Researcher: The target is antibiotic biosynthesis monooxygenase: MILEIATFDIKEQSQTAFIDAFQEAKLVVSKSKGFIGLEFQHCIEIPTKFVVLIQWETLEDHTIGFRESPLFTQWRAILSPHFQNPPIAEHFEIIDSL

The starting design is an 85-residue minibinder: QTIAENIAAAGLTEEQFRDLMREPEEKMRRLADRLGMSPEEREAELAWMRQAAARQVSALPLASLPEEEALAQYRRILRLNPGGQ

Structure prediction before any mutation:
């Protein structure tokens, strides 16, 4: 199991629209093979900053399966109108959990 | 920040960044063909990918490494994750 953390930098005027758009986008990514679940979070200190945490069965399920699929094209089309800058996605292995 | 500013912040020349991006961009072109993207859609995706990659490398703490080692790490990371979500 892999955790993806994607950090979004959103146009100041697009915050509400981005939250609304994410309601559709989350259904798109949820169809991808190896998708386990997600959390969508808004930074309290920085109103234009959002984070999505997505759990995948494998790294390749995200970086190949999703990213090289028509689902990714849909995901980008829904969300990218709201981006100020391209998002950064990073991947984490679970070392420990409680 | 501009793409050029991000490339410089990563300790890279424009030529080095172009070289690092050659493989990810070739992969994206093949994907665009498989997905039936128009030439305009493909070029927009490539431009976006370059932006995302530049931002990503500028955020990594690799510029202080010896040049050869830094380039190897940037190449590994961009092969794995060329940026953009």
């Amino acid at each position: 199991m892999i955790l993806e953390i994607a950090t979004f930098d959103i146009k100041e005027q697009s915050q509400t629209a981005f939250i609304d758009a994410f309601q559709e986008a989350k259904l798109v990514v949820s169809k991808s093979k190896g998708f386990i679940g997600l959390e969508f979070q808004h930074c309290i200190e920085i109103p234009t900053k959002f984070v999505v945490l997505i759990q995948w069965e494998t790294l390749e399920d995200h970086t190949i399966g999703f990213r090289e699929s028509p689902l990714f094209t849909q995901w980008r089309a829904i969300l990218s109108p709201h981006f100020q800058n391209p998002p950064i996605a990073e991947h984490f292995e679970i070392i420990d959990s409680l | 920040q501009t793409i050029a500013e991000n490339i410089a912040a990563a300790g890279l020349t424009e030529e080095q960044f172009r070289d690092l991006m050659r493989e990810p961009e070739e992969k994206m072109r093949r994907l665009a063909d498989r997905l039936g993207m128009s030439p305009e859609e493909r070029e927009a995706e490539l431009a976006w990918m370059r932006q995302a990659a530049a931002r990503q490398v500028s955020a990594l703490p690799l510029a202080s490494l010896p040049e050869e080692e830094a380039l190897a790490q940037y190449r590994r990371i961009l092969r794995l994750n060329p940026g953009g979500q």

How does it sit on the target?

Modeller: The binder is helical, ending in a loop, and its placement on the target is uncertain. All structures and mutation effects here come from computed predictions rather than measurements.

Researcher: What does G84E do in that terminal loop?

Modeller: G84 has no contacts we can trust. Predicted binding is weaker, so we keep the starting design. The candidate's placement is also uncertain, which leaves the cause open.

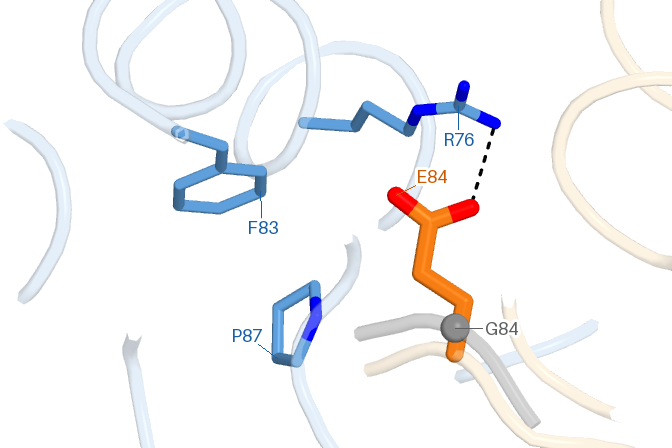
G84E beside target R76, F83 and P87, with the old side chain gray, the new one orange and target residues blue. Throughout, dashed lines are the polar contacts of just the one model drawn; the discussion ignores those that don't recur across predictions.

Researcher: And Q85A, at the tip of the loop?

Modeller: Binder Q85 has no defined partner in the starting design. Predicted binding is about the same, there is still no reliable pose, and glutamine stays.

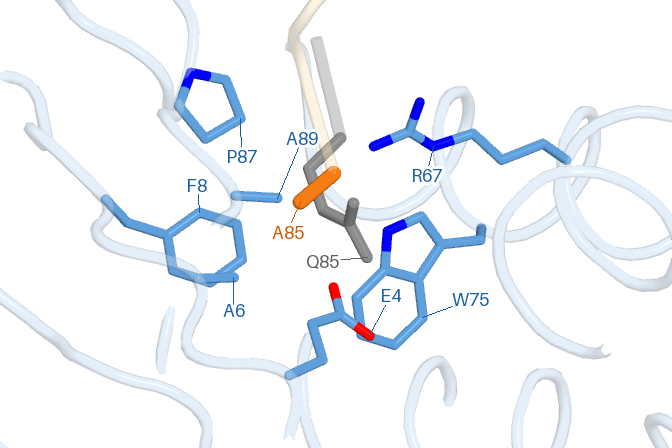
Q85A with target E4, A6, F8, W75 and P87.

Researcher: What about W48D in helix 3 together with N81I in the loop?

Modeller: Neither original residue can be placed against the target. This candidate is less likely to bind, by the model, and is set aside. Its pose is unresolved, and neither mutation can be blamed individually.

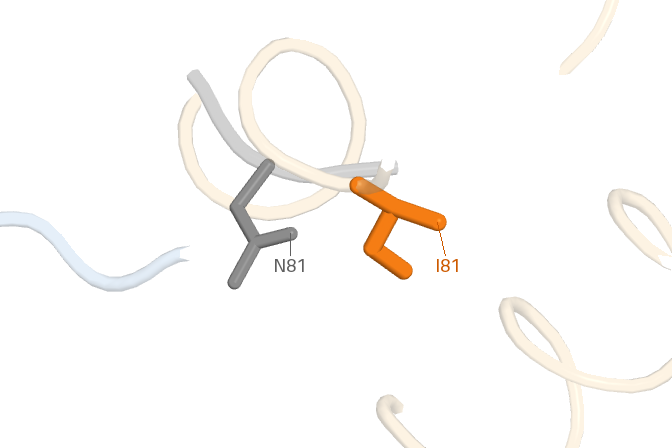
N81I, with the old binder laid onto the new pose and no target residue close enough to draw.

Researcher: E45D shortens an acidic side chain in helix 3. What follows?

Modeller: The partners of E45 are unclear at this stage. The predicted effect is neutral and the placement remains doubtful, so E45 stays.

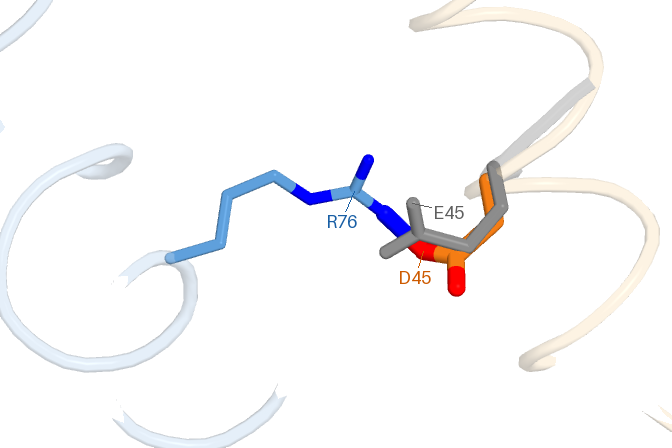
E45D beside target R76.

Researcher: G83W puts a large ring into the loop. How does that fare?

Modeller: G83 likewise has no dependable contacts. The modelled interaction is essentially unchanged, again without a settled pose, and we continue from the starting design.

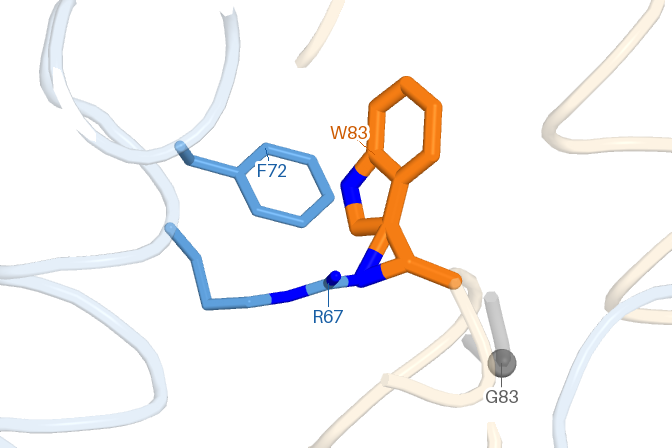
G83W with target R67 and F72.

Researcher: What about L31V in helix 2?

Modeller: L31 has no assignable partner. The mutation is predicted to strengthen binding, making this the best design so far. The binder now takes a defined pose, with V31 resting against target E68. The shorter hydrophobic side chain may let the helix sit closer, though there is no reliable earlier pose to compare.

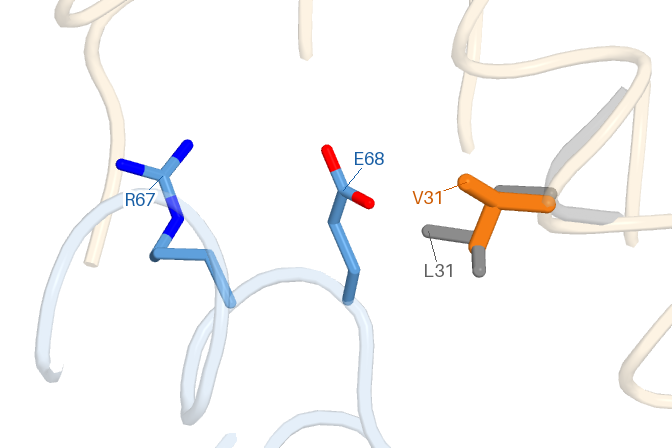
L31V with target R67 and E68.

Researcher: With V31 in place, what does A52L do in helix 3?

Modeller: Binder A52 lies against target P86. Predicted binding is much weaker, so alanine stays. The candidate loses its defined pose, suggesting that leucine is too bulky for this close approach.

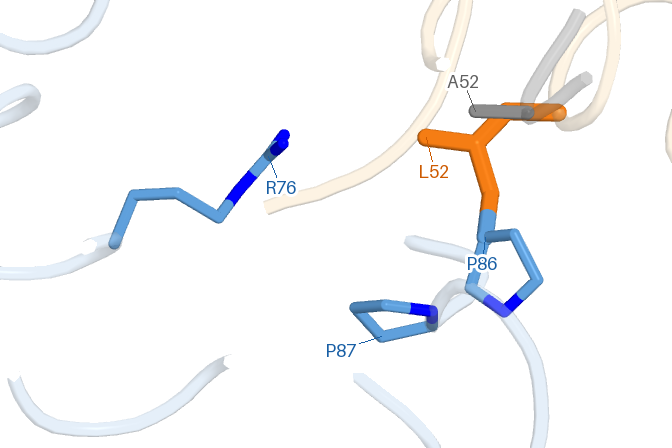
A52L with target R76, P86 and P87.

Researcher: And R55Y, a turn further along?

Modeller: R55 touches target N85 and I88 and hydrogen-bonds to the backbone of target P86. The modelled interaction gets much stronger, and this becomes the best design so far. Y55 gives up the hydrogen bond but lies against all three residues, while binder G84 gains a backbone-to-backbone hydrogen bond with target P87. The aromatic ring probably covers this patch better than a flexible, charged arginine, and may help seat the loop.

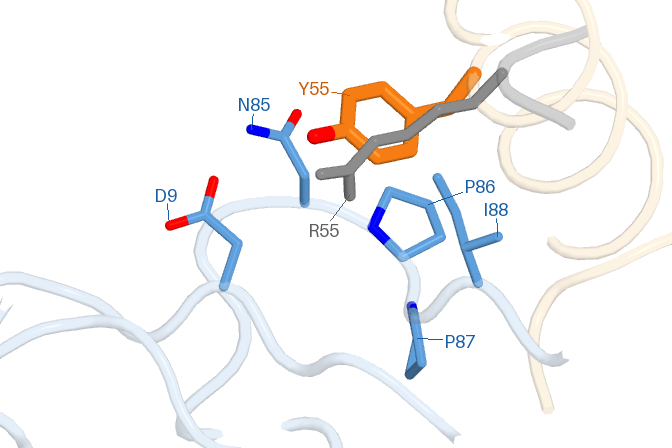
R55Y with target N85, P86, P87 and I88.

Researcher: What happens with K27R in helix 2 plus Q56K in helix 3?

Modeller: K27 forms a salt bridge with target E68, while Q56 only grazes target I88 and A89. The predicted effect is positive, and both mutations join the best design so far. R27 keeps the salt bridge, and K56 settles against I88, plausibly through its hydrocarbon stem. Binder N81 trades a hydrogen bond to the backbone of target A89 for packing against target R67, and the backbone of binder Q85 gains a hydrogen bond to target H62. Either mutation, or both, could be responsible.

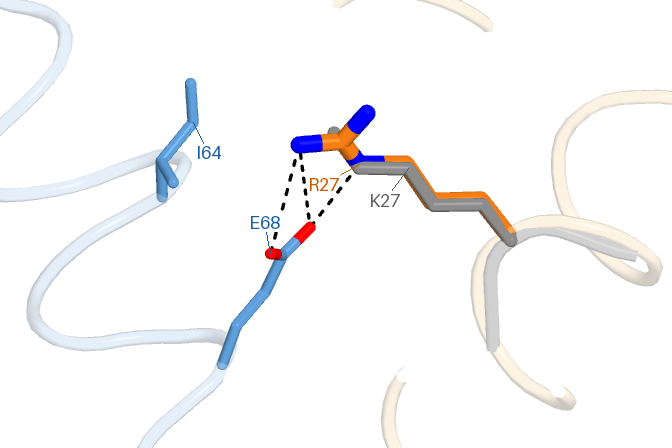
K27R with target I64 and E68.

Researcher: How about L35Y in helix 2?

Modeller: L35 rests on target S69 and P70. Predicted binding hardly changes, so leucine stays. Tyrosine keeps both contacts and adds a hydrogen bond to the backbone of target E68. That bond may only repay the cost of taking a polar group out of water.

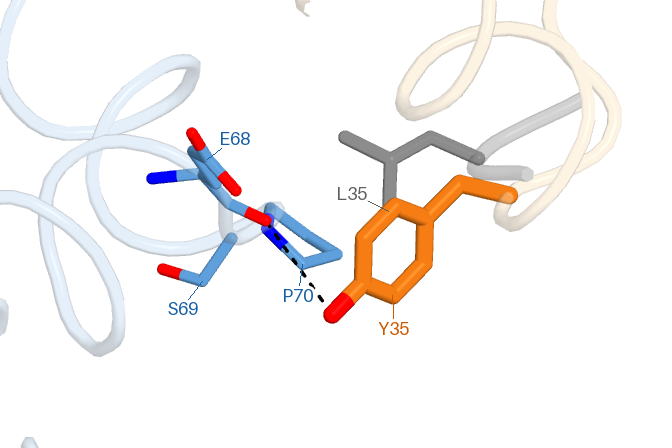
L35Y with target E68, S69 and P70.

Researcher: Back at the loop's tip, what does Q85M do?

Modeller: Binder Q85 now hydrogen-bonds to target E4 and W75 and nestles against target A6, W75 and P87, while its backbone bonds to target H62 and R67. The mutation is predicted to weaken binding and is dropped. Methionine keeps that packing and adds target F8 and F72, but of those hydrogen bonds only the one to R67 survives. Binder K56 also leaves target I88. Extra hydrophobic contact apparently cannot replace glutamine's polar bonds.

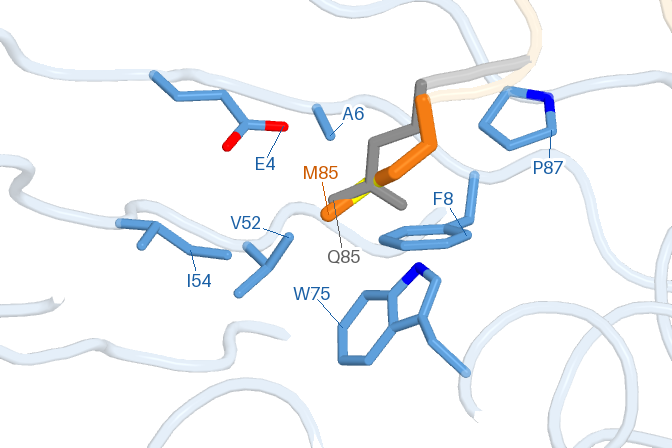
Q85M with target E4, A6, F8, W75 and P87.

Researcher: And G84F combined with Q85V?

Modeller: G84 makes the backbone bond to target P87, and Q85 holds the polar network around target E4 and W75. This candidate is far less likely to bind, by the model, so neither mutation is kept. F84 reaches target F72, but V85 only skims the pocket, and binder N81 loses its packing and G83 its backbone bond with target R67. Valine may be too short, or phenylalanine may prevent a bend that glycine allows; the pair cannot separate these possibilities.

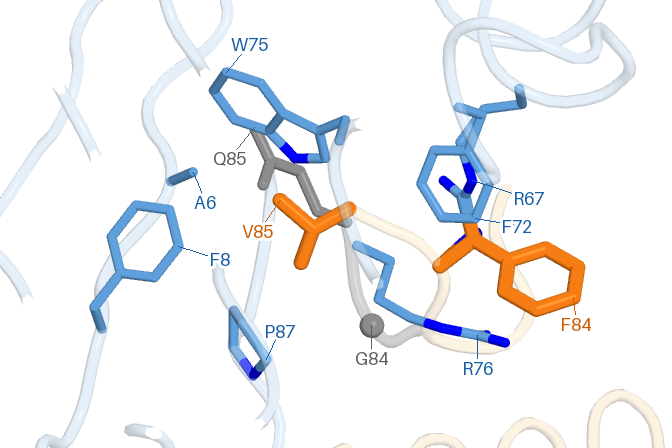
G84F and Q85V with target R67, F72, W75 and P87.

Researcher: What about K56Q, restoring the original helix 3 residue, with Q85I?

Modeller: K56 leans on target I88, and Q85 bonds to target E4 and W75. The modelled interaction gets weaker, and the best design so far stands. Q56 only brushes target I88 and A89, while I85 touches target F8, F72, W75 and P87 without hydrogen bonds. Binder G83 and G84 lose their backbone bonds, and N81 swaps its packing on target R67 for a bond to the backbone of target A89. Lost polar anchoring is a plausible cause, though either mutation may contribute.

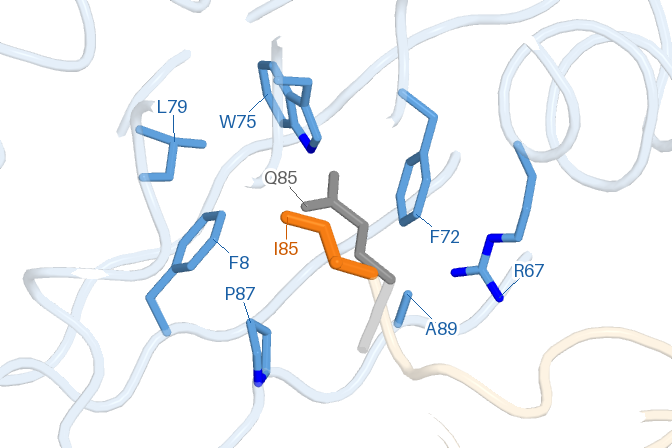
Q85I with target F8, F72, W75 and P87.

Researcher: What does L35H do in helix 2?

Modeller: L35 still sits against target S69 and P70. The predicted effect is about nil, and leucine is retained. Like tyrosine, histidine preserves these contacts and bonds to the backbone of target E68. The position seems to tolerate different side chains without rewarding that extra bond.

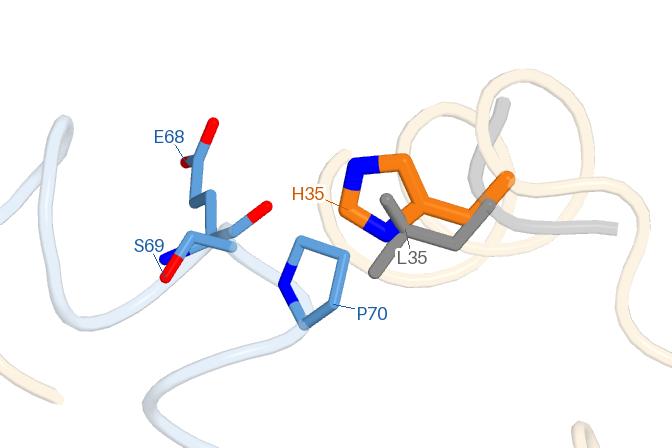
L35H with target E68, S69 and P70.

Researcher: And G84F paired with Q85L?

Modeller: G84 bonds to the backbone of target P87, and Q85 fills the pocket by target E4 and W75. Predicted binding is much weaker, so both original residues stay. F84 meets target F72, while L85 packs only against W75. Binder G83 loses its bond to target R67, although K56 gains one to the backbone of target A89. Both G84F candidates fare worse than Q85M alone, which casts suspicion on phenylalanine, but their residues at binder position 85 differ too.

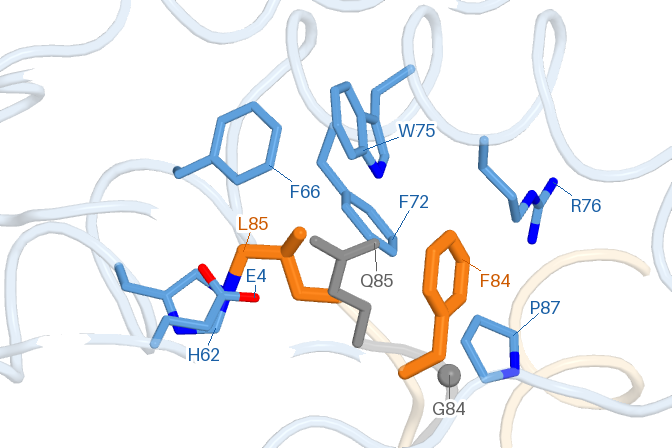
G84F and Q85L with target E4, F72, W75 and P87.

Researcher: What about G83N in the loop?

Modeller: The backbone of G83 hydrogen-bonds to target R67. The predicted effect is negative, so glycine stays. N83 instead lies against target R67 and F72. Binder G84 switches its backbone bond from target P87 to A89, whose backbone also bonds to binder N81. Binder K56 loses its packing on target I88, and binder Q85 on target A6. Asparagine seems to shift the loop out of register. The neutral G83W came when there was no settled pose to disturb.

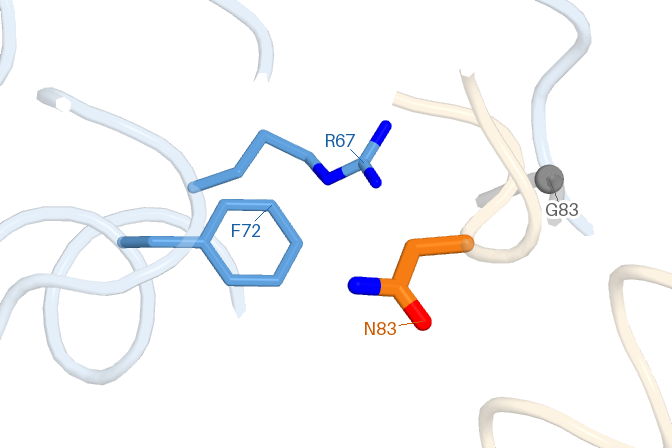
G83N with target R67 and F72.

Researcher: And R34G in helix 2 with P82S in the loop?

Modeller: R34 forms a salt bridge with target E68 and hydrogen-bonds to its backbone, while P82 scarcely reaches target R67. The pair is predicted to weaken binding greatly and is not kept. G34 has no lasting target contact, and S82 still only grazes R67. Binder G83 and G84 lose their backbone bonds and N81 its packing, while K56 gains a bond to the backbone of target A89. Losing arginine's grip is a likely cause, but glycine could also destabilize the helix, and removing proline could loosen the loop.

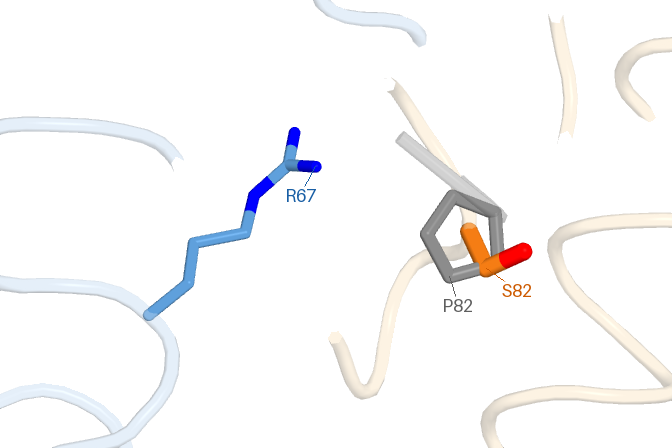
P82S beside target R67.

Researcher: Which design is best overall?

Modeller: The one carrying L31V, R55Y, K27R and Q56K. Its predicted binding is far stronger than that of the starting design, and its interface is modelled with confidence.

Its sequence is: QTIAENIAAAGLTEEQFRDLMREPEERMRRVADRLGMSPEEREAELAWMRQAAAYKVSALPLASLPEEEALAQYRRILRLNPGGQ

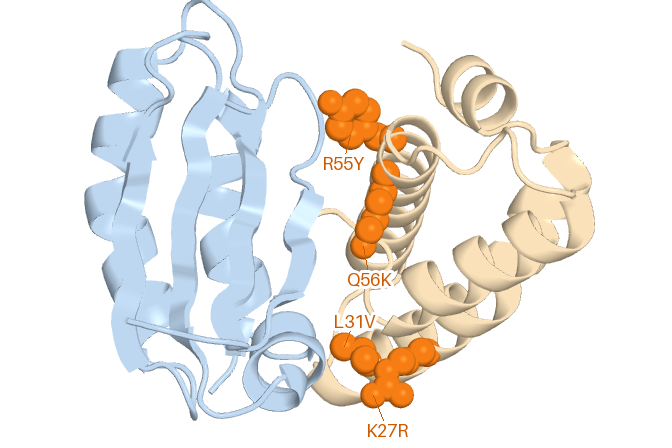
The whole final complex, with the target pale blue, the binder pale orange and side chains that differ from the start as orange spheres.

Researcher: So what does this target want from a binder?

Modeller: The predictions favor three areas of contact. On binder helix 2, positively charged R27 and R34 and a compact, hydrophobic V31 surround target E68. Binder position 35 covers target S69 and P70 about equally well with leucine, tyrosine or histidine.

On helix 3, they favor a small A52 against target P86 and an aromatic Y55 across target N85, P86 and I88, with binder Q51 and K56 alongside. Binder E45 and W48 meet target R76, and L80 in helix 4 touches target L59, though no candidate isolates their value in this pose.

In the binder's terminal loop, they favor glycines at 83 and 84, bonding through their backbones to target R67 and P87, with N81 also holding R67. Once the loop is seated, glutamine at binder position 85 suits a pocket that looks hydrophobic but offers hydrogen bonds at target E4 and W75. The predictions argue against bulk at binder position 52, hydrophobic replacements for that glutamine and side chains on the seated glycines, and, less certainly, against giving up R34 or P82.